User: The target is cyclic pyranopterin monophosphate synthase.

Target sequence: MTDERGFSHLDSQGKARMVDVSDKDKTNREAVAAGFIGMQPDTMKLLVQGAPKGDVLAVARVAGIMAAKQTQQLIPLCHNVPLTSVSVDFSLDTFKNRVAIQATAKCTWNTGVEMEALTAVSVAALTIYDMCKAVDRGMVIGEIRLLKKTGGCSGSFDAETNI

Starting binder sequence: GRESREELRRRFDRLRSEIYELIFELASILVNFTPESRPEFDRLMDEAERLIEELKAVAEAMGDDTAMARYDITLHLAELLLKEGRRQ

Backbone model:
Amino acid sequence: MTDERGFSHLDSQGKARMVDVSDKDKTNREAVAAGFIGMQPDTMKLLVQGAPKGDVLAVARVAGIMAAKQTQQLIPLCHNVPLTSVSVDFSLDTFKNRVAIQATAKCTWNTGVEMEALTAVSVAALTIYDMCKAVDRGMVIGEIRLLKKTGGCSGSFDAETNI
Amino acid sequence: GRESREELRRRFDRLRSEIYELIFELASILVNFTPESRPEFDRLMDEAERLIEELKAVAEAMGDDTAMARYDITLHLAELLLKEGRRQ
């Protein structure tokens, strides 16, 4: 038996399956995800003061956007969702030596887009790692999480209110 | 006369910013690509390609490896988006 307290992709016999959404209404869906990539102070200084900052963030932005579109190819039980928009934004925290990453995904569809937003953040972080790894192999990607989702029958989630 | 190094740097940075705005818009179009997207995608891609050629000329005039590397990154992103647009 599968119920709302159980694992959503398992039937009563514990076998994996995609969730059936054929009866759900298409609604406007939005998800916001966040994460960071932390680095050594010297690496952050080079990123902030050096010429390549804009290039690193631009490449990571494109990579995150494109990864969101390809999420069902990476996460096997996710539905193919016709995204209507994806954004990826960055904030440099020179005090904590981290790049904060936030992604917002939107669609009008019968399933949500939280996995697309999470994938965008993840791939953006990996892209920053890849471009900076020659000077810092110890960078840490962390706290990849859902901040907010809206739309659909199950209602909203907002991590900052935790309600 | 001849552009100073400061003028070349400022021009390089402006061109790069304009090109990245086009690249982000092209990526956004690719997220939800329809047949009606094709003329706009092609127009923006043509504009990006023209600005990238200008960026190349400015990078060559600046004469430093960092400027050329940044140009190469910009070109590579545009080429990836063009390839993806052709798959649509």

Model: All structures here are computed, and every binding outcome is a prediction drawn from them, not a measurement.

User: The first variant changes binder arginine 70 to leucine. Is it predicted to retain less affinity than the starting design?

Model: Yes, it is predicted to retain less. On binder helix 3, Arg70 forms a salt bridge with target Asp55 and a hydrogen bond to target Ala51's backbone. Leucine can make neither and simply rests against target Pro52 and Asp55. Binder Ile73 also loses touch with Asp55. The start remains the working design.

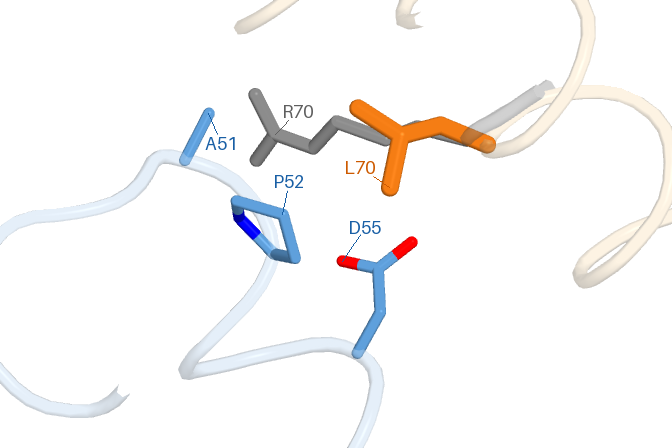
Arginine 70 to leucine near target Ala51, Pro52 and Asp55, with the old side chain gray, the new one orange and target residues blue. In every panel, a dashed line is a polar contact in that particular model; the text goes by what most predictions agree on, which may be fewer bonds.

User: Is the predicted effect of isoleucine 23 to tryptophan on affinity positive, negative or null?

Model: Strongly negative. Ile23, on binder helix 1, only grazes target Val62, and with tryptophan there is no reliable binding arrangement. The large ring may not fit, or may disturb the binder's own packing.

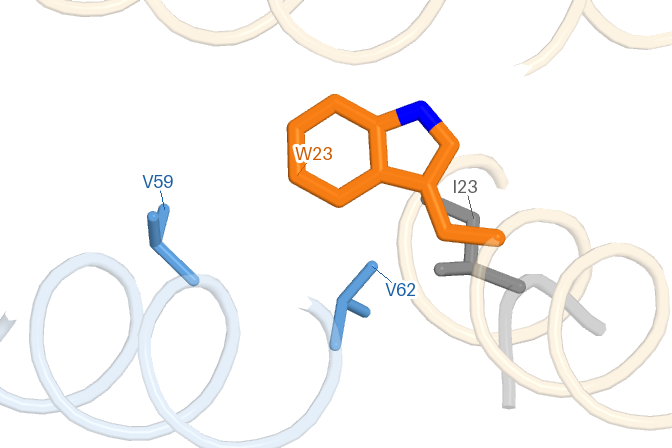
Isoleucine 23 to tryptophan, with target Val59 and Val62.

User: Would skipping asparagine 32 to alanine mean missing a better predicted binder?

Model: Yes, keep it; it is predicted to bind better. This binder loop position lies against Thr84 on a target strand both before and after, so the contacts don't explain the gain. Ala32 joins the working design.

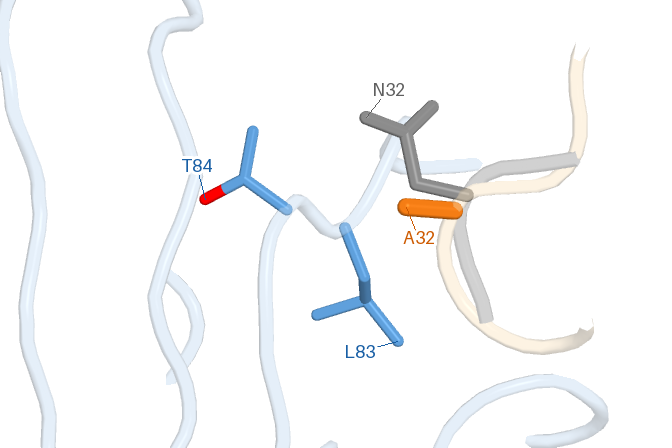
Asparagine 32 to alanine, beside target Leu83 and Thr84.

User: Does isoleucine 23 to lysine leave less predicted affinity than the working design has?

Model: Yes, the modelled affinity is far lower. Isoleucine's light contact with target Val62 gives way to a complex with no dependable placement. Since both a bulky ring and a charged chain fare badly, the position probably needs a compact hydrophobic residue.

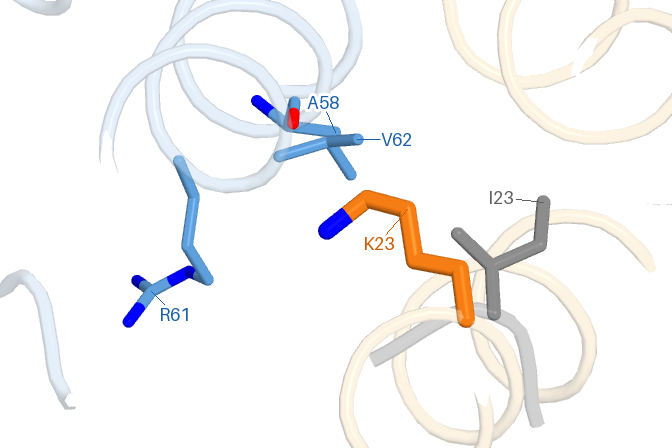
Isoleucine 23 to lysine, laid onto the earlier design's pose, with target Ala58, Arg61 and Val62.

User: Which way does leucine 81 to lysine move the predicted affinity, if at all?

Model: Sharply down in the prediction. Leu81, on binder helix 3, just brushes target Val62, yet the lysine variant has no convincing pose. A charge may be costly beside this nonpolar patch, even where direct contact is slight.

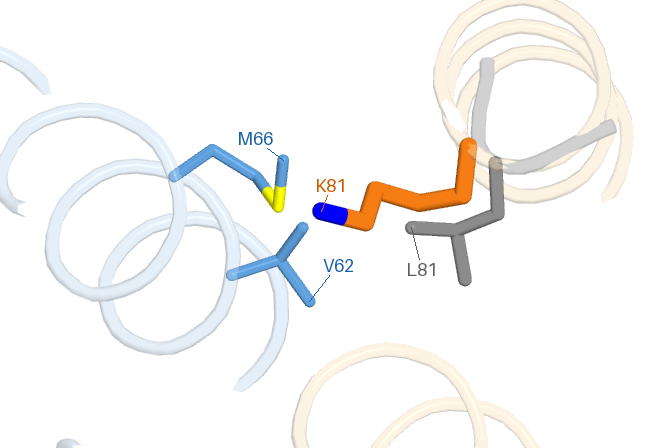
Leucine 81 to lysine, laid onto the earlier design's pose, with target Val62 and Met66.

User: I'm tempted to pass over phenylalanine 24 to tyrosine. Would I miss a predicted improvement?

Model: No, it is expected to bind about the same. Phe24, on binder helix 1, lies across target Ala58, Arg61 and Val62, while tyrosine keeps only Arg61. The narrower contact carries no clear penalty, perhaps because an aromatic ring remains. Phe24 stays.

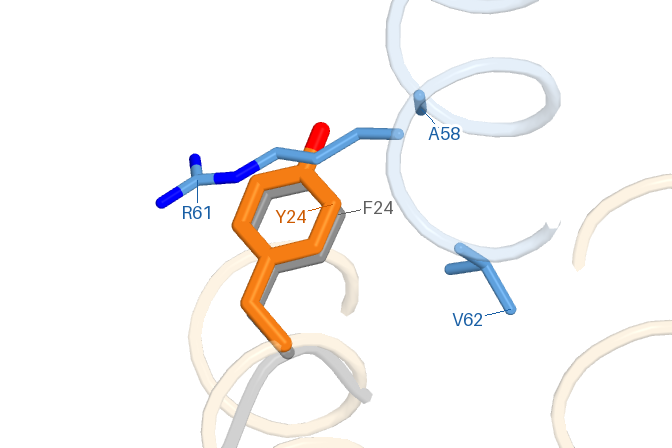
Phenylalanine 24 to tyrosine, against target Ala58, Arg61 and Val62.

User: Take phenylalanine 24 to methionine, valine 31 to glutamine and arginine 70 to tyrosine together. Is predicted affinity lower than the working design's?

Model: Yes, it is predicted to be much lower. The variant removes binder Phe24's ring and Arg70's salt bridge. It also puts a polar group in place of Val31, which ends helix 1 and nestles among target Ile65, Leu83, Ser85 and Val86. No trustworthy pose emerges, and the blame can't be assigned to one replacement.

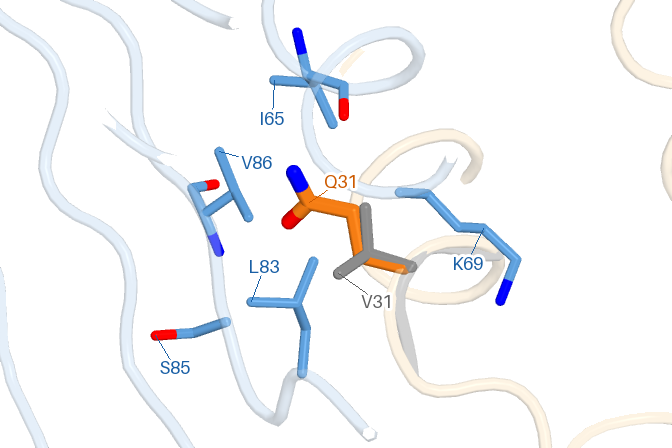
Valine 31 to glutamine, laid onto the earlier design's pose, with target Ile65, Lys69, Leu83, Ser85 and Val86.

User: With Ala32 now present, is the predicted effect of arginine 70 to leucine positive, negative or null?

Model: Essentially null. Leucine again trades the salt bridge and hydrogen bond for packing against target Pro52 and Asp55, but no contact is lost elsewhere this time. Arginine's bonds therefore seem dispensable in this background, although the working design keeps Arg70.

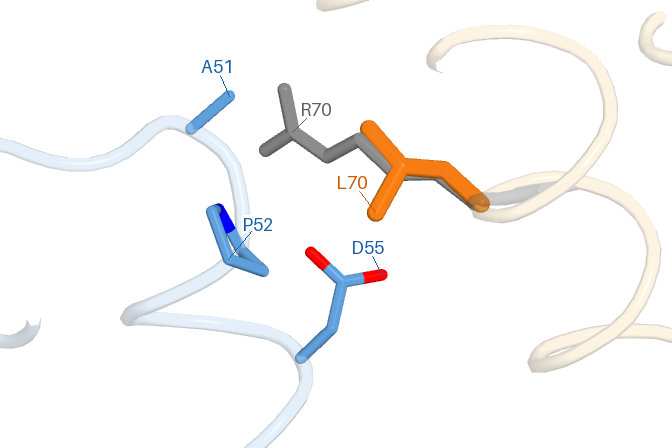
Arginine 70 to leucine, with target Ala51, Pro52 and Asp55.

User: If I leave out leucine 77 to tryptophan, do I lose a better predicted binder?

Model: No, drop it; predicted binding declines steeply. Leu77, on binder helix 3, fits against Val59 and Val62 on a target helix. With tryptophan the complex has no credible arrangement, which suggests a snug site that cannot take the extra bulk.

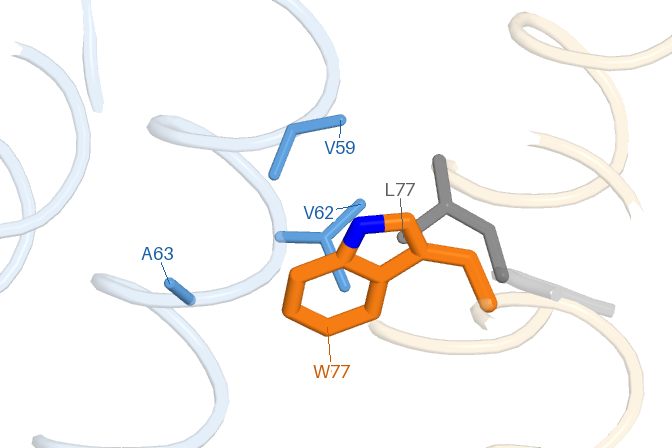
Leucine 77 to tryptophan, with target Val59, Val62 and Ala63.

User: Does combining isoleucine 23 to asparagine, leucine 30 to aspartate and arginine 70 to lysine reduce predicted affinity?

Model: Yes, the computed loss is large. Leu30, on binder helix 1, normally packs against target Met66 and makes a backbone hydrogen bond with target Lys69. The variant has no reliable pose. Making hydrophobic Ile23 and Leu30 polar is a plausible cause, but their effects can't be separated from each other or from that of Lys70.

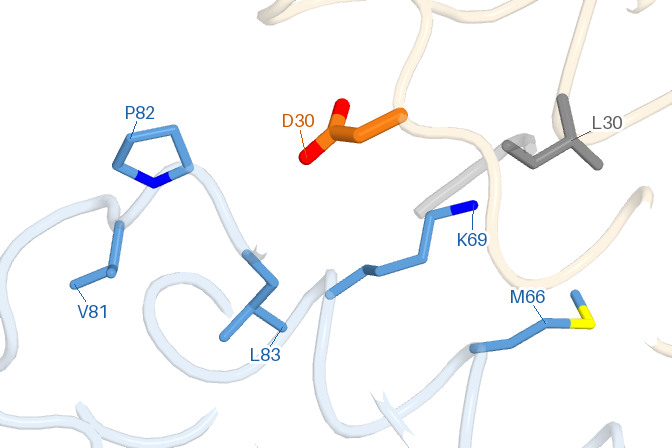
Leucine 30 to aspartate, with target Met66, Lys69, Val81, Pro82 and Leu83.

User: Is alanine 32 to methionine predicted to help, hurt or make no difference?

Model: It is predicted to hurt considerably. Binder Ala32 sits against target Thr84, whereas the methionine variant can't be placed with confidence. As alanine also outperforms asparagine, this loop position appears to prefer a small side chain.

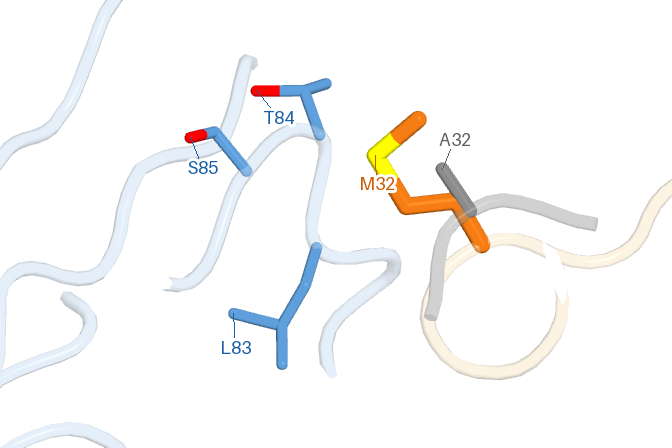
Alanine 32 to methionine, with target Leu83, Thr84 and Ser85.

User: Suppose I discard the variant with alanine 32 to methionine, arginine 70 to valine and glutamine 88 to tryptophan. Am I missing stronger predicted binding?

Model: No, its predicted binding is far weaker. Here binder Met32 does touch target Thr84. Val70 contacts target Asp55 without arginine's polar bonds, and Trp88, at the binder's tail, leans on target Lys69, which glutamine hardly reaches. These contacts don't account for so large a drop. Met32 is a suspect, given its result alone.

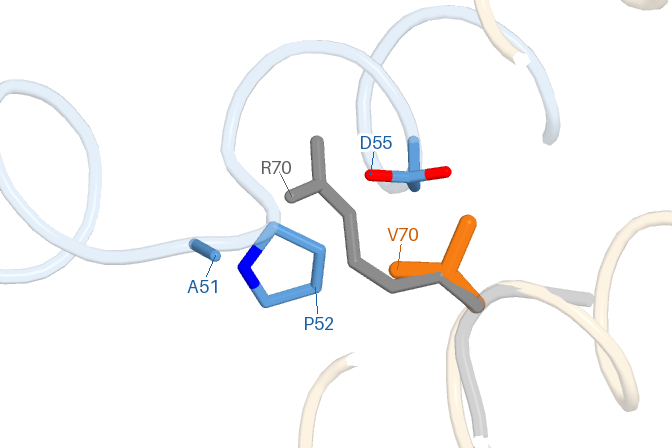
Arginine 70 to valine, with target Ala51, Pro52 and Asp55.

User: Does leucine 80 to tyrosine retain less predicted affinity than the working design?

Model: No, it is predicted to hold more. Leu80, on binder helix 3, has no consistent contact with the target, but tyrosine reaches target Val62 and Met66. Its longer, aromatic side chain probably covers nonpolar surface that leucine leaves open. Tyr80 joins Ala32 in the working design.

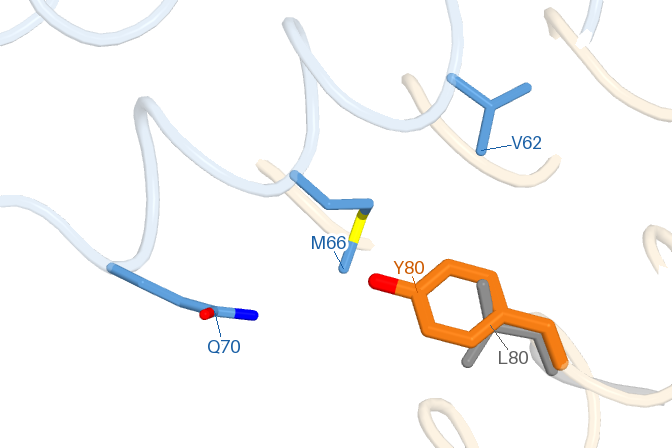
Leucine 80 to tyrosine, with target Val62, Met66 and Gln70.

User: For arginine 70 to histidine, is the predicted effect positive, negative or null?

Model: Close to null. In the current working design, Arg70 packs against target Ala51 and Asp55 and forms a salt bridge with the latter. Histidine preserves that packing and offers Asp55 a hydrogen bond instead, apparently a fair exchange. The working design is unchanged.

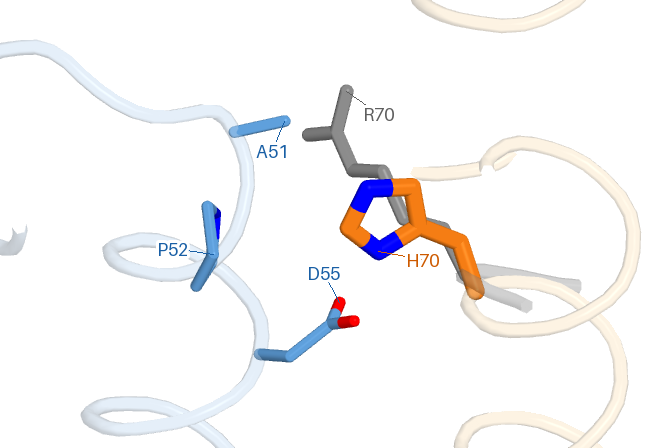
Arginine 70 to histidine, with target Ala51, Pro52 and Asp55.

User: Would setting aside the combination of arginine 16 to leucine, arginine 70 to serine and glutamine 88 to glutamate cost me a better predicted binder?

Model: Yes, keep it; predicted binding improves. Both binder arginines give up their salt bridges to target Asp55. Leu16, on helix 1, now packs against target Pro52, as does Ser70, which also hydrogen-bonds to Asp55. Glu88 turns a faint contact with target Lys69 into a salt bridge. Binder Thr66 and Leu81 gain contacts with target Ala51 and Met66, respectively. Smaller side chains may let the target's loop sit closer, but no replacement can be credited alone. All three are carried forward.

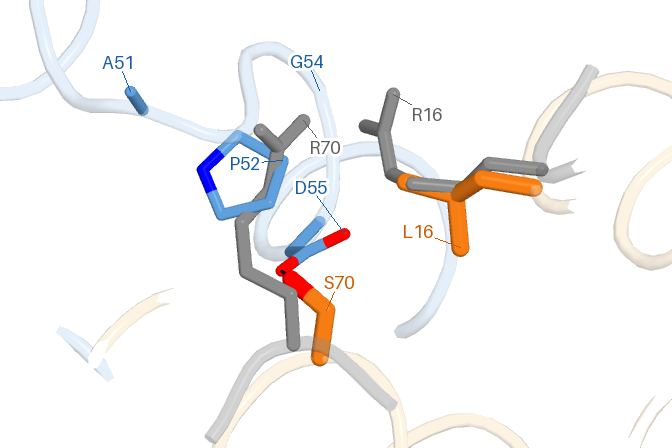
Arginine 70 to serine and arginine 16 to leucine, with target Ala51, Pro52, Gly54 and Asp55.

User: Which design is best overall?

Model: That last variant, carrying Leu16, Ala32, Ser70, Tyr80 and Glu88. It is predicted to bind far better than the start, with a confidently modelled interface.

Final binder sequence: GRESREELRRRFDRLLSEIYELIFELASILVAFTPESRPEFDRLMDEAERLIEELKAVAEAMGDDTAMASYDITLHLAEYLLKEGRRE

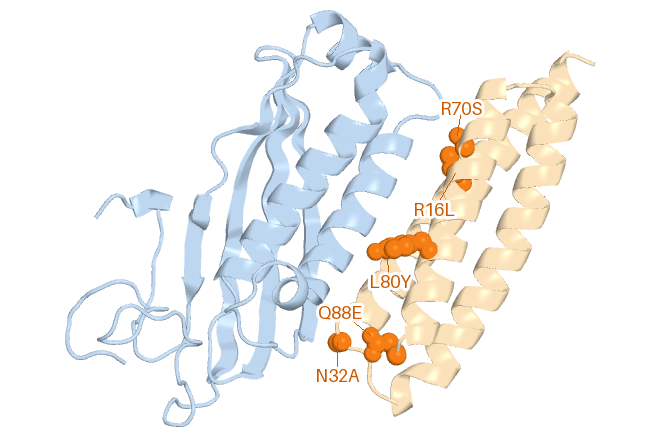
The whole final complex, with the target pale blue, the binder pale orange and side chains that differ from the start as orange spheres.

User: What does this target want from a binder?

Model: The predictions favor well-fitted hydrophobic coverage of the target helix running through Ala58, Val59, Val62, Ile65 and Met66. Binder helix 1 supplies an aromatic ring at 24, along with Ala27, Leu30 and Val31, the last also reaching the neighboring target strand. Helix 3 supplies Leu77, Tyr80 and Leu81. A small residue at binder position 32 suits target Thr84.

At one edge, target Asp55 takes hydrogen bonds from binder Tyr20 and Ser70 and appears not to need a salt bridge, while target Pro52 meets binder Phe12 and Leu16. At the other, target Lys69 pairs with binder Glu88. Support for Leu16, Ser70 and Glu88 applies only to them as a set.

The predictions disfavor tryptophan at binder positions 23 and 77, lysine at 23 and 81, and methionine at 32. Polar residues at 30 and 31 are doubtful too, though they appear only in combinations. Added bulk is favored at 80, where it reaches uncovered surface, but a residue that scarcely touches the target is not necessarily free to change.